Q: The target is a cytosolic protein from Tumebacillus, possibly a single domain of it.

Target sequence: MPRHIYNESYEECRSRFVTLVTDYCQYDLVVNYTSHFYGKALILHVQTKRFGVFDIHEVRDLQLLCDKLGIANLEDAQIVSDYLEDVMPTVYKTHEI

Starting antibody Fv, numbered sequentially along each chain: VH: QVQLLESGAVLARPGTSVKISCKASGFSVKNYAVHWVKQRPGQGLEWIGGNDPFFDEIMYDPKFQGRVTITADTSTSTVFMELSSLRSEDTAVYYCARARVSGFRYWGQGTLVTVSS VL: DIQMTQSPSSLSASVGDRVTITCKASQDIREYLSWYQQKPEKAPKSLIYYADRLADGVPSRFSGSGSGTDYTLTISSLQPEDFATYYCLQADSNPLTFGGGTKVEIK

Predicted structure:
């Protein structure tokens, strides 16, 4: 008996590519805005190959950033957090998909 | 440091147009939304519209639709607002502001436009 | 359009007073609200973003709170430099709308 339950969709979306440099580390981040994650951003840390889906509350949680993205320390996590807050959607419903 | 530097004060006649510039430094205008806010003398703040080139979105308050055009020139790091068919009630200070979540993080110094009959 | 009802429109207070300013939205704005301080002939200055987050360089005597439709700016101990006009802004939906403002005056 064949099973071929398949769920597939297509989306054109925007991504930011950013390099953040601290005293000790370089962080290459990809921030992707997709309709699959209502009001959240998919964030990839290239160096660690870790990613997470973050809302506006989660991007301020420094320990969560360290745990999910492999940020080296809380001081660097603060720098990453400050950037992420600047690039989260500024008008909620404009970017809701 | 992020800075927004607006063009100088303008004296205009009714029925003409004005184009205000907002020169950005410390960020790329193609990556962040810049909005415009009006304030009439002695009155409150009023949102005019904004341009988010990252998402290819331009928004205007319906009260200004048809008279306002917001554009950006990435080569000069400058955002523009043009307001046409000027009236006396368009006499105001016009601010540019760079957006962040829920509002505006950085503001220009304001441009006074005076429309005299 | 979302209507932002800001209260009071003005108040008089003394240095050291606790000041509370409110904004009520005509519908849920999901904490997409910010507060601004403006002194005469100056650009607005960001105080609070996303309802309760202190903007860079803003003294800790300023705080924001609220959810849904009801939001509050509090100054815990008013200082001489805090006499200004305060505005809320909702950014949940286009068009973005400001509250009417609250002028805080010296008593």
């Amino acid at each position: 008996m064949p099973r071929h339950i398949y769920n597939e969709s297509y989306e054109e979306c925007r991504s930011r590519f950013v390099t953040l440099v601290t005293d000790y580390c370089q962080y290459d981040l990809v921030v992707n805005y997709t309709s699959h994650f209502y009001g959240k951003a998919l964030i990839l840390h290239v160096q660690t190959k870790r990613f997470g889906v973050f809302d506006i509350h989660e991007v301020r949680d420094l320990q969560l950033l360290c745990d999910k993205l492999g940020i080296a320390n809380l001081e660097d996590a603060q720098i990453v957090s400050d950037y992420l807050e600047d690039v989260m959607p500024t008008v909620y419903k404009t970017h809701e998909i | 440091q992020v800075q927004l530097l607006e063009s100088g004060a303008v004296l205009a006649r009714p029925g003409t147009s004005v184009k205000i510039s907002c020169k950005a430094s410390g960020f790329s205008v193609k990556n962040y939304a810049v909005h415009w806010v009006k304030q009439r003398p002695g009155q409150g703040l009023e949102w005019i519209g904004g341009n988010d080139p990252f998402f290819d979105e331009i928004m205007y308050d319906p009260k200004f639709q048809g008279r306002v055009t917001i554009t950006a020139d990435t080569s000069t790091s400058t955002v523009f607002m043009e307001l046409s068919s000027l009236r006396s009630e368009d006499t105001a200070v016009y601010y540019c502001a760079r957006a962040r979540v829920s509002g505006f993080r950085y503001w220009g110094q304001g441009t006074l436009v005076t429309v005299s009959s | 359009d979302i209507q932002m009802t800001q209260s009071p429109s003005s108040l008089s207070a003394s240095v050291g007073d606790r000041v509370t300013i409110t904004c009520k939205a005509s519908q849920d704005i999901r904490e997409y609200l910010s507060w601004y301080q403006q002194k005469p002939e100056k650009a607005p200055k960001s105080l609070i973003y996303y309802a309760d987050r202190l903007a860079d360089g803003v003294p800790s005597r300023f705080s924001g709170s609220g959810s849904g439709t009801d939001y509050t700016l509090t100054i815990s101990s008013l200082q001489p430099e805090d006499f200004a006009t305060y505005y809320c802004l909702q950014a949940d939906s286009n068009p973005l709308t400001f509250g009417g403002g609250t002028k805080v005056e010296i008593k």

A: Every structure and binding effect here is computed rather than measured.

Q: Could heavy-chain Asp52Leu, Phe54Gly and Gly103Asp with light-chain Arg53Glu boost binding?

A: No, predicted binding falls sharply, with no reliable placement on the target. Glycine removes a ring that lay against target Arg14 and Tyr33. Light-chain Arg53 paired with target Glu85, which glutamate would plausibly repel. The individual effects cannot be separated.

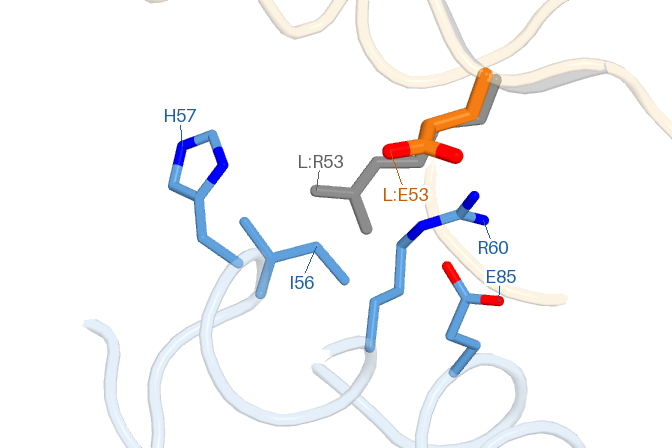
Light-chain Arg53Glu on the parent's pose near target Ile56, His57, Arg60 and Glu85, with the old side chain gray, the new orange and the target blue. Each close-up shows one of several predicted models, with close polar atoms joined by dashes; some don't hold up in repeat predictions, and the text doesn't count them.

Q: True or false: heavy-chain Tyr32Arg, Phe54Ile and Arg98Tyr with light-chain Arg30Asn make a weaker binder.

A: False, it is predicted to be stronger, and becomes the parent. Heavy-chain position 32 trades contact with target Val87 for a salt bridge to Asp86, despite nearby Arg16. Heavy-chain Ile54 meets target Tyr33 and Pro89, while heavy-chain Tyr98 hydrogen-bonds to Asp86 in place of a salt bridge. Light-chain Asn30 keeps contact with target Tyr92 and removes a positive charge beside Lys93. Better charge matching may contribute.

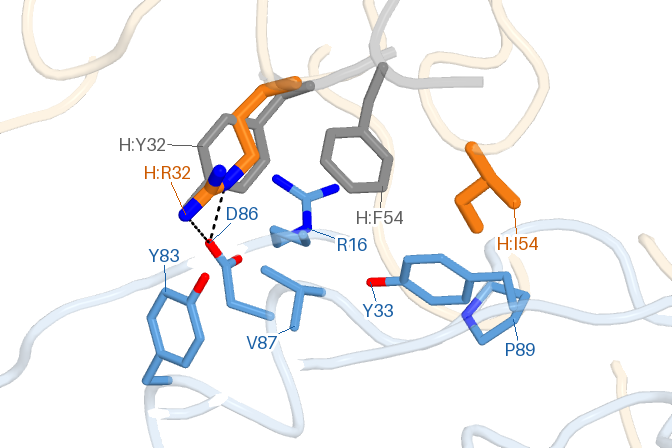
Heavy-chain Phe54Ile and Tyr32Arg in the variant's pose, with target Arg16, Tyr33, Asp86, Val87 and Pro89.

Q: In what direction, if any, would heavy-chain Phe55Leu, Arg100Lys and Gly103Asp with light-chain Tyr49Arg move binding?

A: Steeply downward in the prediction, leaving the binding mode uncertain. In the parent, heavy-chain Phe55 rests against target Thr94 and His95, and light-chain Tyr49 hydrogen-bonds to target Glu85. Losing these rings may hurt, as might crowding at heavy-chain position 103, beside target Thr90.

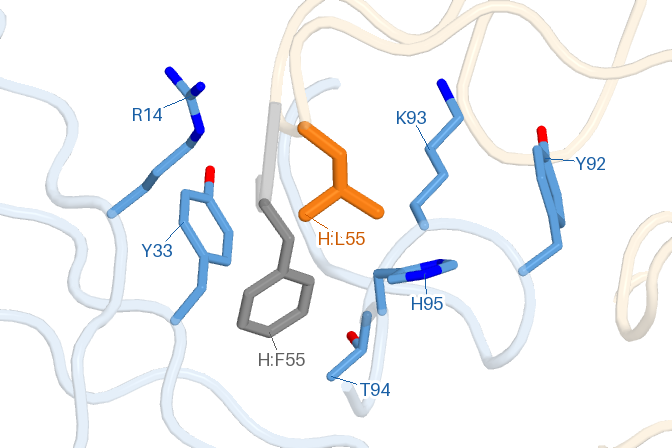
Heavy-chain Phe55Leu near target Tyr92, Lys93, Thr94 and His95.

Q: Could heavy-chain Tyr98Asn alone strengthen binding?

A: No, predicted binding stays about level, and the parent stands. The shorter asparagine loses the hydrogen bond to target Asp86, suggesting that this neutral contact adds little.

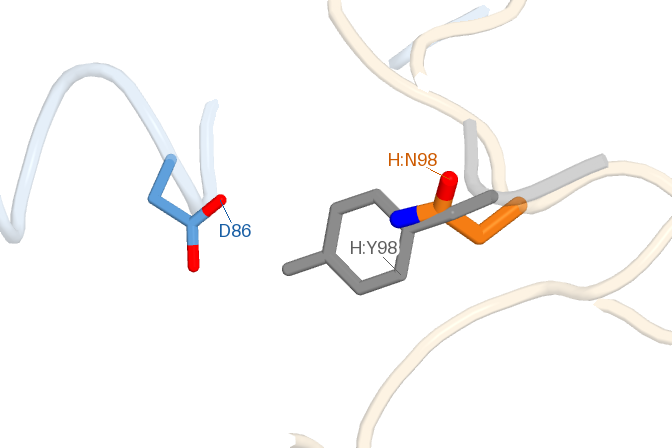
Heavy-chain Tyr98Asn beside target Asp86.

Q: True or false: heavy-chain Arg105Thr with light-chain Tyr49Ala, Tyr50Phe and Ser93His weakens binding.

A: True, it is predicted to become much weaker. The binder shifts, losing heavy-chain Arg105's salt bridge to target Asp86 and light-chain Tyr49's hydrogen bond to target Glu85. Light-chain Phe50 and His93 preserve their predecessors' contacts, so the lost bonds to the acids are the likelier cause.

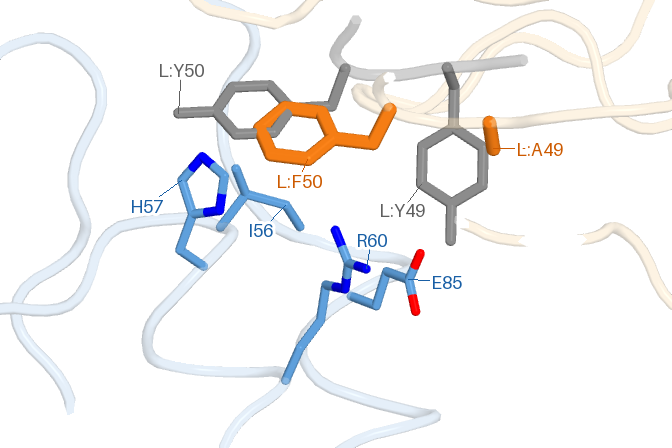
Light-chain Tyr50Phe and Tyr49Ala with target Ile56, His57, Arg60 and Glu85.

Q: Which way would heavy-chain Arg32Tyr, Ile54Phe and Asp56Gly with light-chain Asn30Arg move binding?

A: Far downward, by prediction, with no dependable pose. Heavy-chain position 32 can no longer form its salt bridge to target Asp86, heavy-chain 56 loses the side chain that touched target Arg14, and positive charge returns near target Lys93. Yet three of these replacements restore starting residues, so the contacts do not fully explain so large a fall.

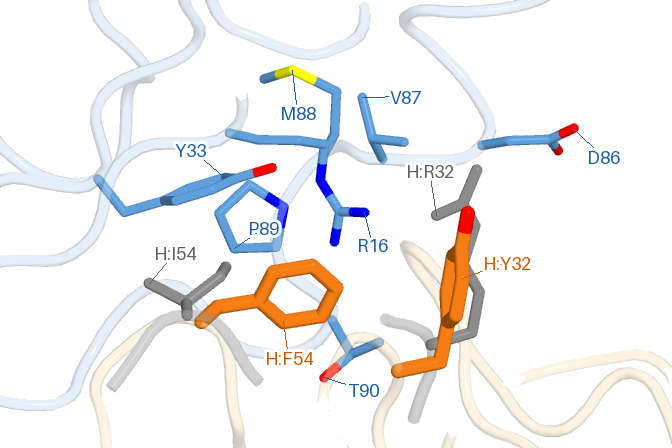
Heavy-chain Ile54Phe and Arg32Tyr with target Arg16, Tyr33, Asp86, Val87 and Pro89.

Q: Could light-chain Tyr49His, Tyr50Trp and Asn94Val improve binding?

A: No, they likely reduce it greatly. Light-chain His49 only grazes target Glu85, and the bulkier Trp50 meets target Ile56 and Arg60 instead of Ile56 and His57. Light-chain Val94 gains contact with target Tyr92, but the binder moves and heavy-chain Arg32 loses its bridge to target Asp86. Weakened contact with both acids may be responsible.

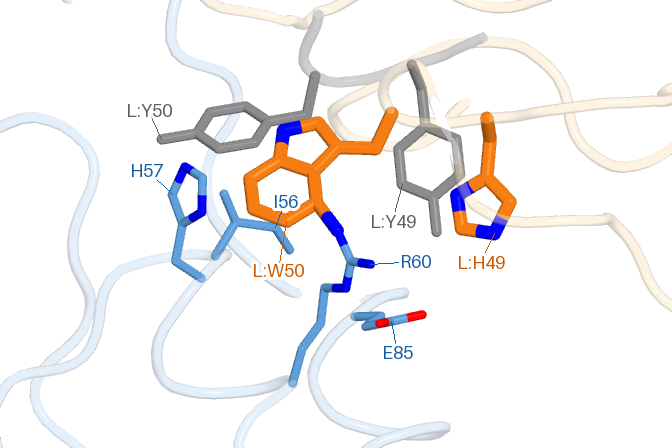
Light-chain Tyr50Trp and Tyr49His with target Ile56, His57, Arg60 and Glu85.

Q: True or false: heavy-chain Phe55Tyr and Ser102Trp with light-chain Asn94Gln weaken binding.

A: True, the predicted loss is large. In a shifted pose, heavy-chain Tyr55 leaves target Thr94 and His95 for Tyr33, Tyr38, Pro89 and Val91, and hydrogen-bonds to the Gly39 backbone. Light-chain Gln94 bonds to target Tyr92 and Lys93. However, heavy-chain position 102 loses its backbone hydrogen bond with target Thr90, perhaps because tryptophan cannot fit where serine did.

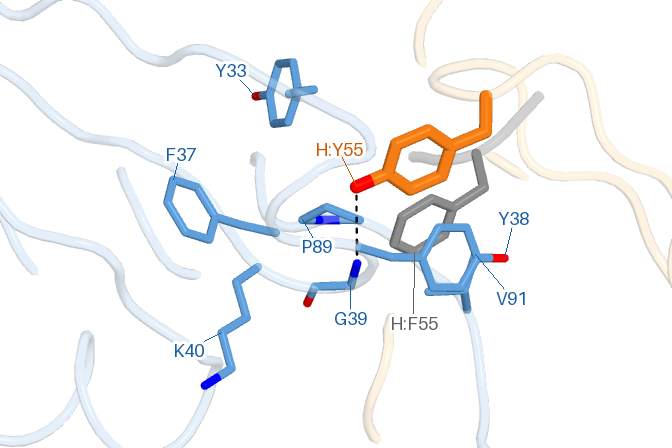
Heavy-chain Phe55Tyr in the variant's pose, with target Tyr33, Tyr38, Gly39, Pro89 and Val91.

Q: Where would heavy-chain Tyr98Pro and Ser102Arg with light-chain Asn30Leu and Tyr49Phe take binding?

A: Sharply downward in the model, which cannot place the binder reliably. Light-chain Phe49 lacks the hydroxyl for bonding to target Glu85. Proline and a bulky arginine could also distort the heavy-chain CDR-H3 loop, whose backbone pairs with target Thr90.

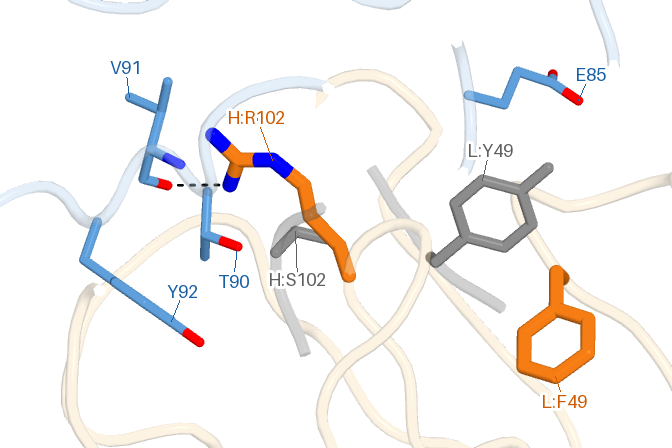
Heavy-chain Ser102Arg and light-chain Tyr49Phe with target Glu85, Thr90, Val91 and Tyr92.

Q: Could heavy-chain Asn31Thr, Arg100Thr and Ser102Lys boost binding?

A: No, predicted binding drops heavily. Heavy-chain Thr31 keeps the backbone hydrogen bond to target Arg16, and Lys102 gains salt bridges to target Glu85 and Asp86. But the binder shifts, and heavy-chain positions 100 and 102 both lose their hydrogen bonds with target Thr90. Extra charge pairing apparently cannot make up for the altered fit.

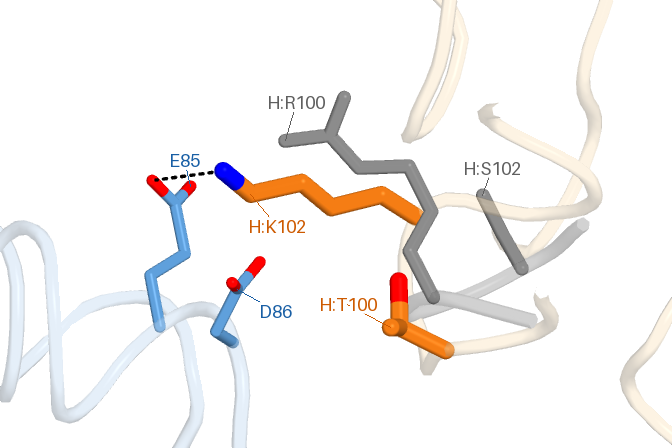
Heavy-chain Ser102Lys and Arg100Thr in the variant's pose, with target Glu85 and Asp86.

Q: True or false: heavy-chain Arg32Asp and Arg100Glu with light-chain Tyr32His make a weaker binder.

A: True, far weaker by prediction, with no trustworthy pose. Two acids replace arginines near target Asp86, which plausibly repels them. Light-chain position 32 also gives up the tyrosine that lay across target Thr90, Val91 and Tyr92.

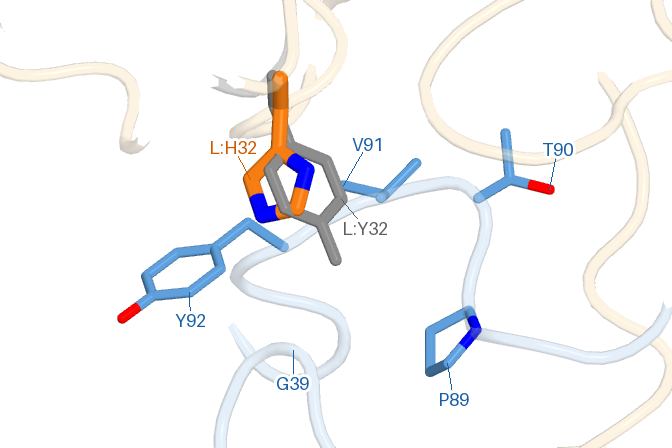
Light-chain Tyr32His on the parent's pose, with target Pro89, Thr90, Val91 and Tyr92.

Q: In what direction, if any, would heavy-chain Tyr98Arg move binding?

A: Upward in the prediction, making this variant the parent. Restoring the starting arginine turns a hydrogen bond with target Asp86 into a salt bridge, and light-chain Tyr32 gains a hydrogen bond to the target Pro89 backbone. Since tyrosine and asparagine fare alike at heavy-chain position 98, positive charge probably makes the difference. The earlier gain may therefore have come despite Arg98Tyr.

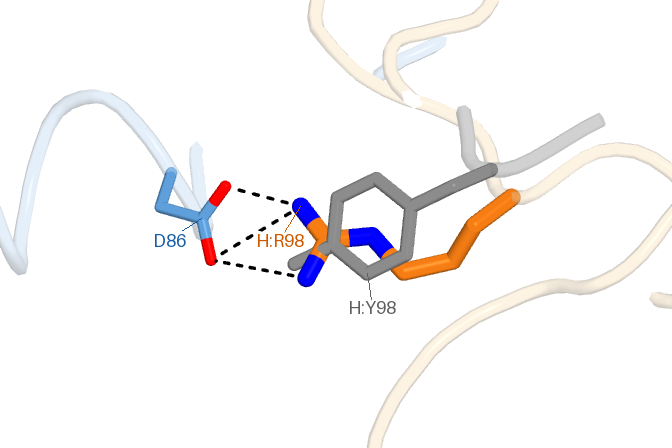
Heavy-chain Tyr98Arg beside target Asp86.

Q: Could heavy-chain Pro53Leu and Asp56Tyr with light-chain Tyr50Val strengthen binding?

A: Yes, they likely do, and all three carry forward. Heavy-chain Leu53 keeps the backbone hydrogen bond to target Arg14, while Tyr56 lies against that arginine without aspartate's salt bridge. Light-chain Val50 retains target Ile56 but releases His57. Its smaller size may let neighbors approach: light-chain Glu31 now hydrogen-bonds to target His57, and light-chain Tyr32 and Arg53 engage target Ile56. No single replacement can be credited.

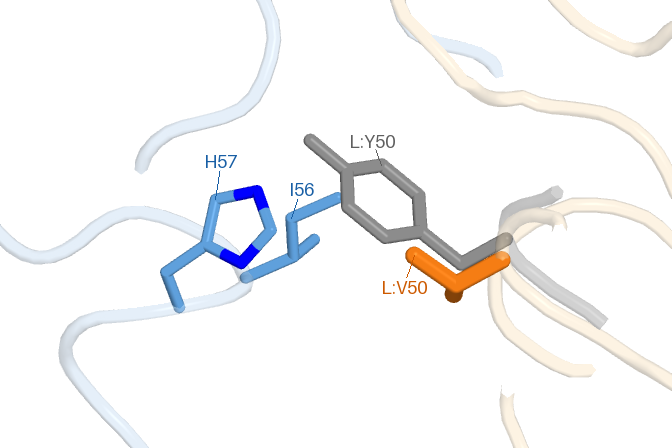
Light-chain Tyr50Val beside target Ile56 and His57.

Q: True or false: light-chain Arg53Lys weakens binding.

A: False; predicted binding barely shifts, and the parent keeps arginine. Lysine still touches target Arg60 but loses the salt bridge to Glu85 and the hydrogen bond to the Ile56 backbone. Those bonds seem dispensable, at least while the position stays positive.

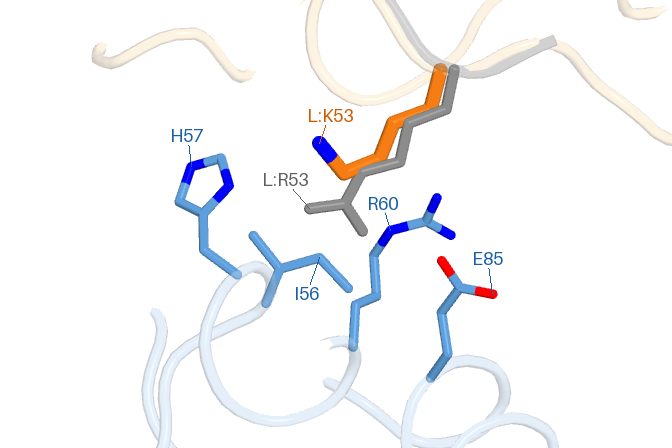
Light-chain Arg53Lys with target Ile56, His57, Arg60 and Glu85.

Q: Which way, if any, would heavy-chain Tyr56Gly move binding?

A: Neither way appreciably, by prediction, so tyrosine stays. Glycine scarcely reaches target Arg14, suggesting that the ring contributes little and that the preceding gain does not depend on it.

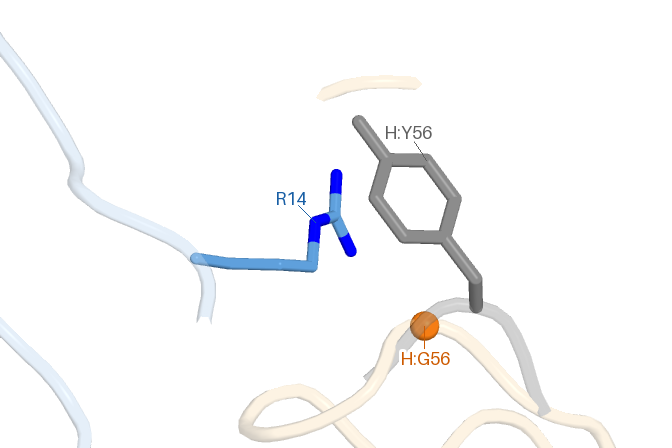
Heavy-chain Tyr56Gly beside target Arg14.

Q: Which design comes out best overall?

A: The one carrying heavy-chain Tyr32Arg, Pro53Leu, Phe54Ile and Asp56Tyr with light-chain Arg30Asn and Tyr50Val. It is predicted to bind far better than the start, with a confidently modelled interface.

Its sequence: VH: QVQLLESGAVLARPGTSVKISCKASGFSVKNRAVHWVKQRPGQGLEWIGGNDLIFYEIMYDPKFQGRVTITADTSTSTVFMELSSLRSEDTAVYYCARARVSGFRYWGQGTLVTVSS VL: DIQMTQSPSSLSASVGDRVTITCKASQDINEYLSWYQQKPEKAPKSLIYVADRLADGVPSRFSGSGSGTDYTLTISSLQPEDFATYYCLQADSNPLTFGGGTKVEIK

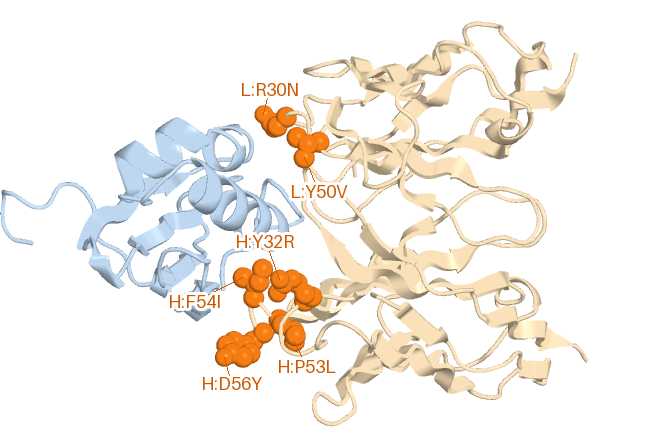
The final complex, with the target pale blue, the binder pale orange and side chains that differ from the start as orange spheres.

Q: What does this target want from a binder?

A: The predictions favor arginines around target Asp86, at heavy-chain positions 32, 98 and 105, with the benefit isolated only at 98. They also favor light-chain Tyr49 hydrogen-bonding to neighboring target Glu85.

Along the target's loop from Thr90 to His95, they favor backbone pairing through heavy-chain Ser102 and light-chain Ala91 and Asp92, the last also forming a salt bridge to target Lys93. Aromatic light-chain Tyr32 and heavy-chain Phe55 cover this stretch, with neutral light-chain Asn30 alongside. Modest hydrophobic side chains appear to suit heavy-chain 54 against target Tyr33 and light-chain 50 against target Ile56. Heavy-chain 56 is tolerant, and light-chain 53 accepts either arginine or lysine.

The predictions argue against acids near target Glu85 and Asp86, larger side chains at heavy-chain 102, aspartate at heavy-chain 103 and replacing light-chain Tyr49, though each of these warnings rests on variants with several replacements.